Designing a nanobody against a DUF222 domain-containing protein

The surface we are looking at belongs to a DUF222 domain-containing protein from Bacteroidota. The patch covered by the nanobody is mostly helical, bringing together stretches from near both ends of the target chain, and it mixes hydrophobic side chains with polar and charged ones.

Here is the target sequence: MSGVNTTLSKAEADGLVLALDRTEVLAATVAQLRKDLDLGEADLPLPAVSNAAFESLRAHVLHALERWQRIGSTGLSRAINRVDLTERMVDAAMSRGGFSELAGMMVLRCLQKVLLRKHFAQKG

And here is the starting nanobody: QVQLVESGGGLVQAGGSLRLSCAASGRLSGLSALGWFRQAPGKEREFVAVVLWSDGLADYAHSVKGRFTISRDNAKNTVYLQMNSLKPEDTAVYYCAVPDILSTDDDDFYWGQGTQVTVSS

Predicted starting complex, target first:
Amino acid sequence: MSGVNTTLSKAEADGLVLALDRTEVLAATVAQLRKDLDLGEADLPLPAVSNAAFESLRAHVLHALERWQRIGSTGLSRAINRVDLTERMVDAAMSRGGFSELAGMMVLRCLQKVLLRKHFAQKG
Amino acid sequence: QVQLVESGGGLVQAGGSLRLSCAASGRLSGLSALGWFRQAPGKEREFVAVVLWSDGLADYAHSVKGRFTISRDNAKNTVYLQMNSLKPEDTAVYYCAVPDILSTDDDDFYWGQGTQVTVSS
Repeated sequence: MSGVNTTLSKAEADGLVLALDRTEVLAATVAQLRKDLDLGEADLPLPAVSNAAFESLRAHVLHALERWQRIGSTGLSRAINRVDLTERMVDAAMSRGGFSELAGMMVLRCLQKVLLRKHFAQKG
Repeated sequence: QVQLVESGGGLVQAGGSLRLSCAASGRLSGLSALGWFRQAPGKEREFVAVVLWSDGLADYAHSVKGRFTISRDNAKNTVYLQMNSLKPEDTAVYYCAVPDILSTDDDDFYWGQGTQVTVSS
């Protein structure tokens, strides 16, 4: 994973967030987040399509991260691995803004995975 | 902007094998997958295989499943396509591609220049 720079620029991140305006992309991103973070509907509800959807997802993910750290759960390390964040990406996020930044990065990573699968959906 | 360089094409007899390489360079911050497409003369470009950089998940066109294997080398920013049991219908120019995930057009990709594969009967 260290041989490719996967850190997103602000412009790339902003562009990805706009994709959540597509209903199918938002639904798939929520499903991916629930799967990777082992969260149910109550922990991570599906927000309405709006310009606030990203922040809604970030806030719920942040709450889960804070809970896991508070109770000493291994959920944090499993979530990092399942969303495919490198140690370098996690360190950068924690330095920039702690769990709030890490939560946003997890949402963007799951969104990125969803979009890549849509681009490569079998077309032959 | 991303640059992709394919290599490893050539002439091979039916039943033979080739290994294609795609080296990626340039701005890679949005790079999360590389795939292979092919285009035979007079036909549309078609999907062959993809590997997702983030989780290593691979997918294949039905026509190549079981014969082709895609893999990656993260340290070299390189993707490989191992092609076994080649058939004359595999004859094509093979292109590697990286999707422009910020485009609303799901068919927008950055393309390499291609490498010719010719399978003689």

All structures and binding effects here were computed by a predictive model, and none was measured at the bench. A script chose the substitutions, and each mutant was compared with its parent, the best design up to that point. Residues are numbered sequentially along each chain, without an antibody numbering scheme. At the outset, the nanobody could not be placed reliably on the target.

1. We began with Ser32 to Asp in CDR1 and Asp55 to Glu in CDR2, and predicted binding was essentially unchanged. One substitution added a negative charge and the other lengthened an acidic side chain. Neither design had a dependable pose, leaving no contacts to interpret, and the starting design remained the parent.

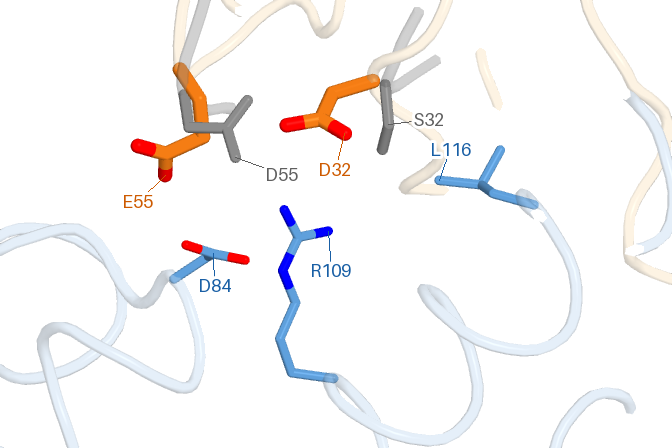
Asp55 to Glu and Ser32 to Asp, with the parent laid onto the mutant's pose, showing old side chains in gray, new ones in orange, and target Asp84, Arg109 and Leu116 in blue. The close-ups each come from a single predicted structure, whose polar contacts are dashed; a bond that most other predictions lack is treated as absent in the text.

2. Leu31 to Asn in CDR1 with Asp106 to Asn in CDR3 was computed to be highly favorable. A defined pose emerged, in which Asn31 hydrogen-bonded to the backbone of target Glu12, while Asn106 had no consistent partner. An amide can make that bond and a leucine side chain cannot, so Asn31 plausibly helped, although the substitutions were not separated. Both were carried forward.

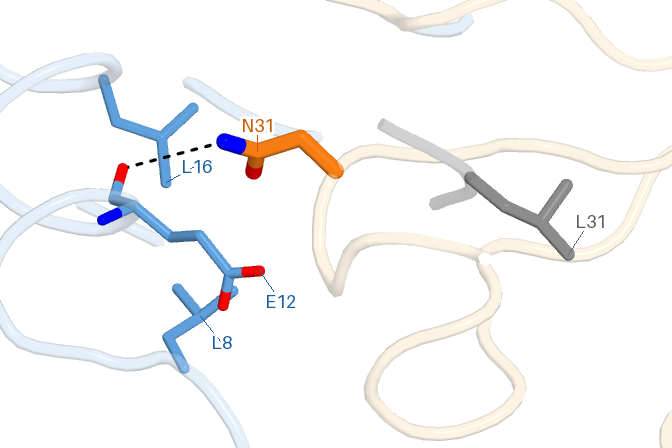
Leu31 to Asn beside target Leu8, Glu12 and Leu16, with the parent laid onto the mutant's pose.

3. With Leu52 to Val and Asp59 to Leu, both in CDR2, predicted binding was much weaker. Leu52 had rested against target Gln112, and Asp59 had only grazed target Gln122. The mutant had no reliable placement, perhaps because the shorter valine could not reach as far. The parent stayed.

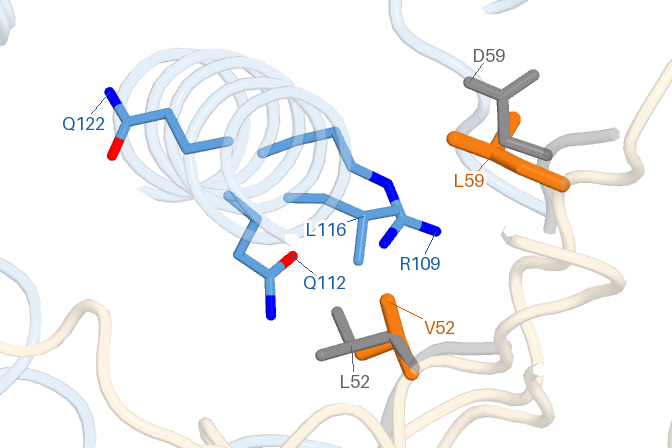
Leu52 to Val and Asp59 to Leu, with target Arg109, Gln112, Leu116 and Gln122.

4. Next came Gly30 to Arg in CDR1 and Phe109 to Tyr in CDR3, computed to be strongly unfavorable. The backbone of Gly30 had hydrogen-bonded to target Glu12, and Phe109 had lain against target Phe120. Now the pose was uncertain. Arginine may have restricted the loop's shape, or tyrosine's hydroxyl may have suited the aromatic contact poorly.

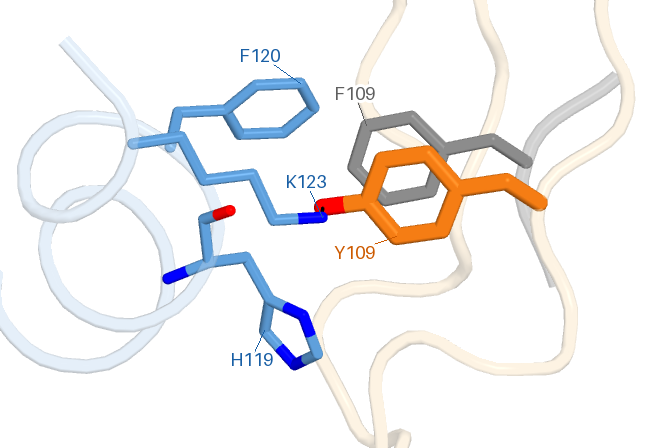
Phe109 to Tyr near target His119, Phe120 and Lys123.

5. Ser29 to Arg in CDR1 and Val50 to Leu in CDR2 made predicted binding far weaker. Ser29 had only brushed target Glu12, whereas Val50 had sat against target Leu116 and Phe120. No trustworthy pose remained. Leucine kept the hydrophobic character but may have been too large, and the arginine could also have interfered.

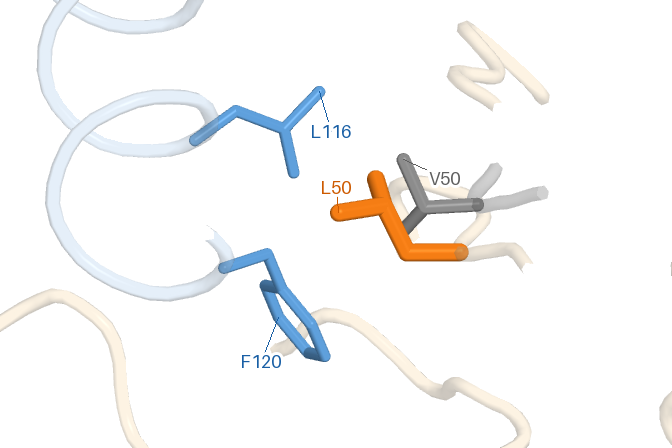
Val50 to Leu beside target Leu116 and Phe120.

6. Within CDR3, Ile101 to Gln and Leu102 to Gly were computed to be very unfavorable. Ile101 had nestled against target Gln112, Leu115 and Leu116, with its backbone hydrogen-bonded to target His119. Leu102 had covered target Gly15 and Leu16. These neighbors thus bridged the two ends of the target chain, and removing their hydrophobic surface probably explains why the mutant found no settled position.

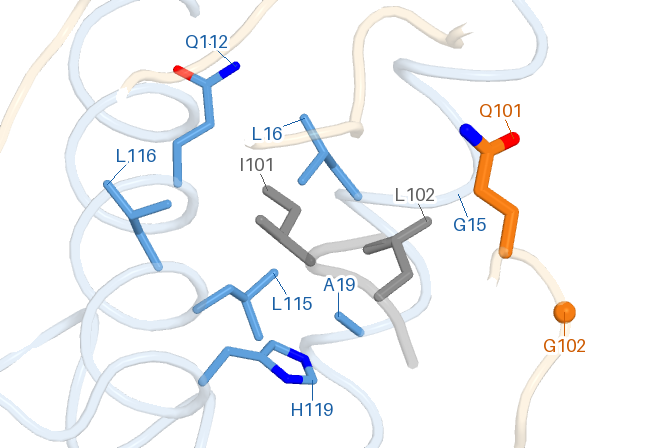
Ile101 to Gln and Leu102 to Gly laid onto the parent's pose, with target Gly15, Leu16, Ala19, Gln112, Leu115, Leu116 and His119.

7. After Leu52 to Gln and Ser54 to Thr in CDR2, plus Thr104 to Val in CDR3, predicted binding was much weaker. Leu52 had contacted target Gln112, the Ser54 backbone had hydrogen-bonded to target Thr7, and Thr104 had leaned on target Arg22. The placement became unreliable. Sizes changed little, so polarity or branching may have mattered.

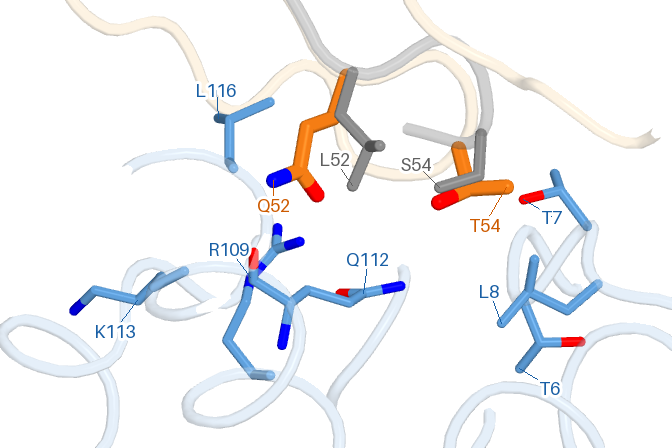
Ser54 to Thr and Leu52 to Gln laid onto the parent's pose, with target Thr6, Thr7, Leu8 and Gln112 among the residues drawn.

8. Gly35 to Val in CDR1 with Asp59 to Gln in CDR2 was computed to be highly unfavorable. The original residues had made only glancing contact with target Phe120 and Gln122, respectively, so the contacts do not explain the loss of a defined pose. Possibly the nanobody had no room for valine at position 35.

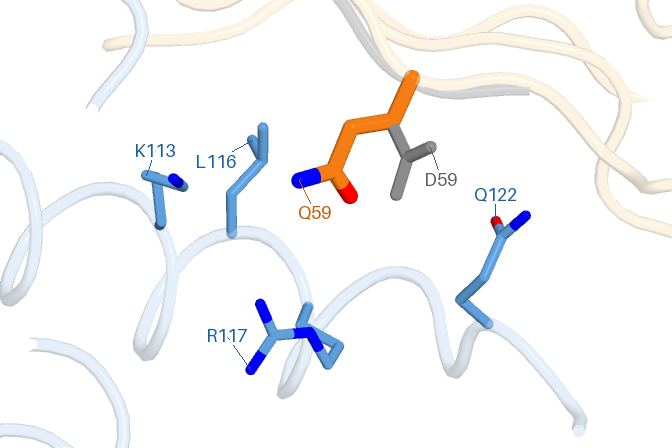
Asp59 to Gln laid onto the parent's pose, with target Lys113, Leu116, Arg117 and Gln122.

9. Asn31 to Leu, together with Thr104 to Ala, left predicted binding far weaker. Leucine could not supply the side-chain hydrogen bond to target Glu12, and alanine offered less surface to target Arg22. The pose was as uncertain as at the start, which supports a role for Asn31 without isolating it.

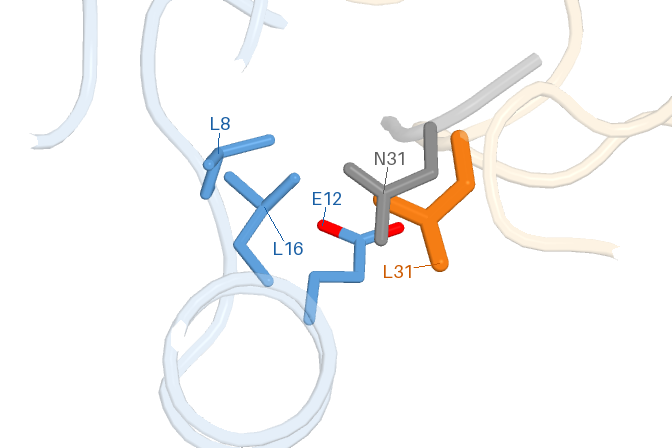
Asn31 to Leu near target Leu8, Glu12 and Leu16.

10. The combination of Gly30 to Ser, Asn31 to Phe and Ile101 to Leu was computed to be strongly unfavorable. The CDR1 residues had hydrogen-bonded to target Glu12, while Ile101 had fitted against the target helix around Leu115. No convincing pose survived. Losing the amide is one likely cause, though altered loop flexibility or side-chain branching could have contributed.

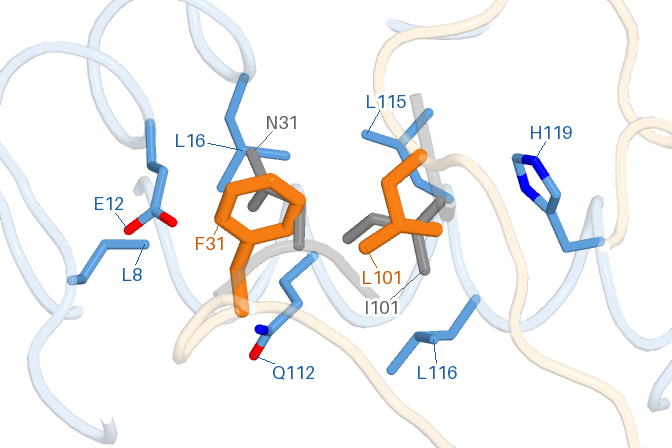
Ile101 to Leu and Asn31 to Phe, with target Leu8, Glu12, Leu16, Gln112, Leu115, Leu116 and His119.

11. For Asn31 to Ile, Val50 to Asn and Phe109 to Gly, predicted binding was much weaker. The mutant, which could not be placed with confidence, lacked the amide that had bonded to target Glu12. It also put a polar group where valine had met target Leu116 and Phe120, and removed the ring beside that phenylalanine. Any of these could have been costly.

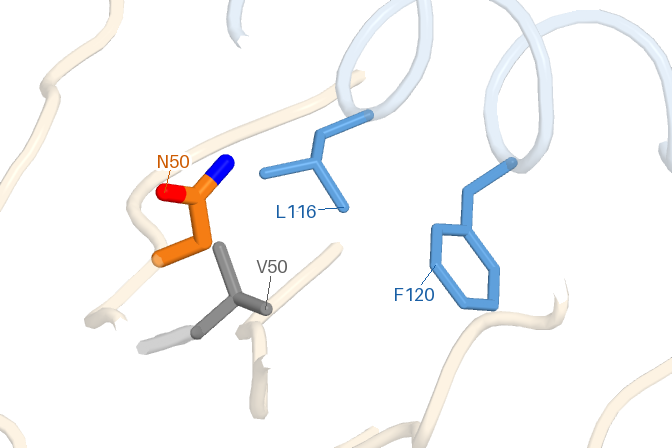
Val50 to Asn beside target Leu116 and Phe120.

12. Ser54 to Asp and Leu102 to Ile were computed to be very unfavorable. In the parent, the Ser54 backbone had bonded to target Thr7, and Leu102 had lain over target Gly15 and Leu16. The mutant's position was unresolved. The added charge may have been unwelcome, or isoleucine may have fitted less snugly over the glycine. Mutant 2 was still the parent.

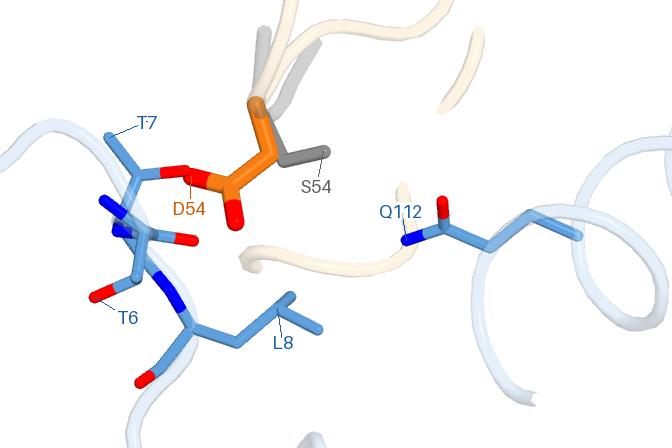
Ser54 to Asp laid onto the parent's pose, with target Thr6, Thr7, Leu8 and Gln112.

13. With Pro99 to Ile and Ile101 to Trp in CDR3, predicted binding was much stronger. Proline had contacted target Phe120, and Ile99 reached target His119 as well. Trp101 lay against target Leu115, Leu116 and His119, giving up target Gln112, and binder positions 101 and 103 lost their backbone hydrogen bonds to that histidine. Better hydrophobic coverage, or a loop freed from proline, may have outweighed those losses. This mutant became the parent.

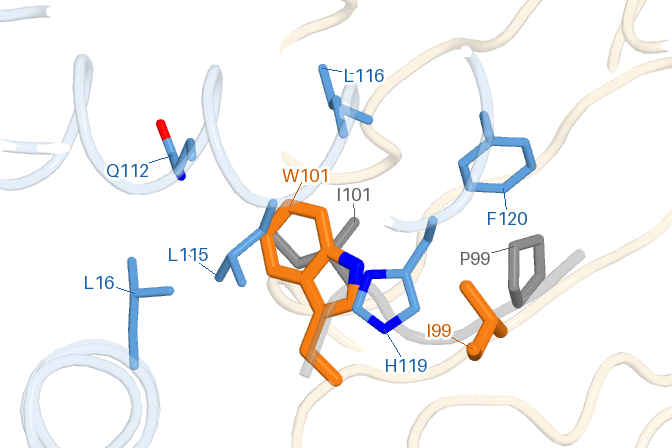
Ile101 to Trp and Pro99 to Ile, with target Leu16, Gln112, Leu115, Leu116, His119 and Phe120.

14. Leu52 to Ala in CDR2 with Asp107 to Phe in CDR3 was computed to be highly unfavorable. Alanine removed most of the side chain that had met target Gln112, and phenylalanine replaced an acid that had skimmed target His119 and Lys123. The pose became doubtful, as with the other replacements of Leu52, although each came with additional substitutions.

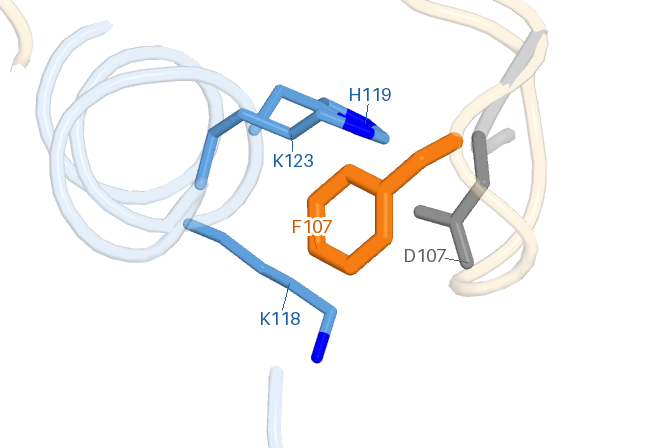
Asp107 to Phe near target Lys118, His119 and Lys123.

15. Val50 to Leu and Asn106 to Trp gave far weaker predicted binding. Leu50 still met target Leu116 and Phe120, and Trp106 pressed on target His119, where asparagine had only brushed it and target Arg22. Binder Asp59 gained a salt bridge to target Arg117, and binder Leu102 reached target Glu12. However, binder Gly30 and Asn31 lost their hydrogen bonds to that glutamate, and binder Leu57 left target Leu116. The added bulk may have shifted the nanobody away from more valuable contacts.

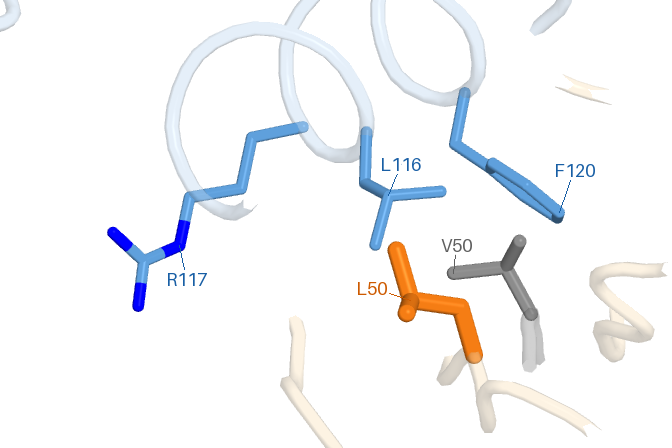
Val50 to Leu with target Leu116, Arg117 and Phe120.

16. Ser32 to Thr, Trp101 to Ile and Asn106 to Asp were together computed to be favorable. Position 32 had no consistent target contact before or after. Ile101 regained target Gln112, and the backbones of binder Ile101 and Ser103 again hydrogen-bonded to target His119, now joined by Asp106. Binder Ser54 and Thr104 also gained contact with target Leu8 and Arg22, respectively. With Ile99 retained, the smaller residue at 101 may have let CDR3 settle around the histidine. This became the parent.

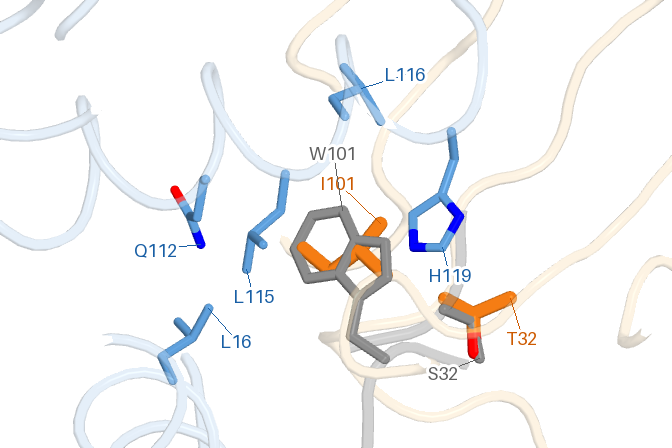
Trp101 to Ile and Ser32 to Thr, with target Leu16, Gln112, Leu115, Leu116 and His119.

17. With Thr104 to Trp and Phe109 to Ile, predicted binding was weaker. Trp104 kept target Arg22 and added target Val25, Leu115 and Lys118, while the binder's Ser103 backbone bonded to that lysine. But Ile109 lost phenylalanine's contacts with target His119 and Phe120. Binder Ser54 and Ile101 also left target Leu8 and Gln112, respectively, and binder Asp106 lost its bond to the histidine. Gains at the edge apparently did not repay these losses, and the parent stayed.

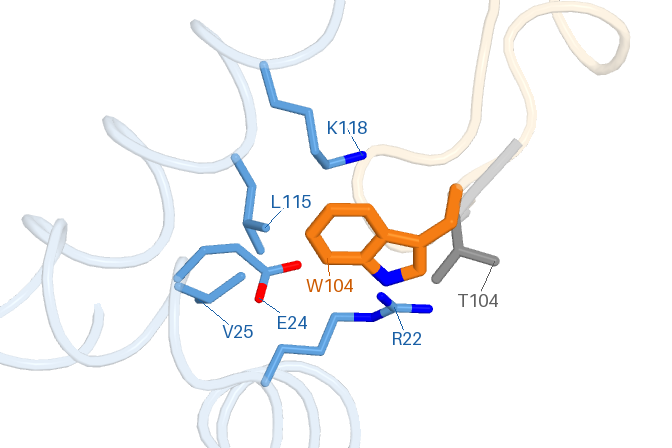
Thr104 to Trp among target Arg22, Glu24, Val25, Leu115 and Lys118.

The best design overall was mutant 16: QVQLVESGGGLVQAGGSLRLSCAASGRLSGNTALGWFRQAPGKEREFVAVVLWSDGLADYAHSVKGRFTISRDNAKNTVYLQMNSLKPEDTAVYYCAVIDILSTDDDDFYWGQGTQVTVSS

It differed from the start by Leu31 to Asn, Ser32 to Thr and Pro99 to Ile. Its interface was modelled with confidence, and its predicted binding was far stronger.

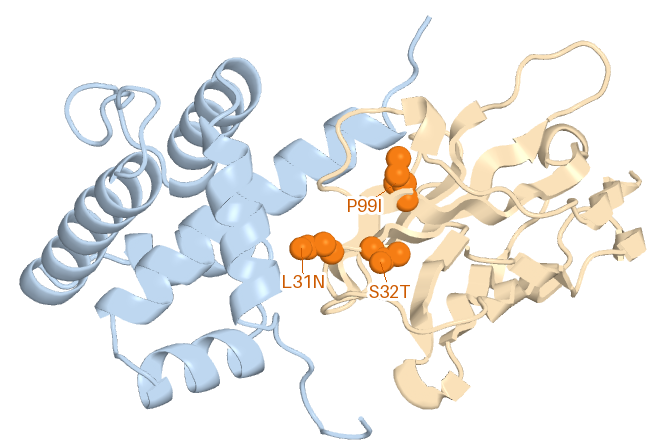
The whole final complex, with the target pale blue, the binder pale orange, and side chains that differ from the start as orange spheres.

So what does this target want from a binder? The predictions favored closely fitted hydrophobic side chains along the target helix from Gln112 to Phe120. On the binder, that meant Val50, Leu52, Ile99, Ile101 and Phe109, with Ala33 and the framework residues Phe37 and Phe47 helping to surround target Phe120. Binder Leu102 extended this coverage to target Gly15 and Leu16.

Around that core, the predictions favored well-placed polar groups: the Gly30 backbone and Asn31 amide at target Glu12, Asp106 and the CDR3 backbone at target His119, and Asp55 in a salt bridge with target Arg109. The binder's small Ser54 and Thr104 met target Leu8 and Arg22, and its Leu57 lay against target Asp84 and Arg109.

The predictions disfavored mutants that removed the binder's amide at 31, replaced its leucines at 52 or 102, enlarged Val50 or altered Phe109. Because substitutions always came in groups, these preferences remain inferences. Extra bulk and new contacts were no guarantee of stronger predicted binding, and the most favored design covered the hydrophobic patch while keeping its hydrogen bonds to both target Glu12 and His119.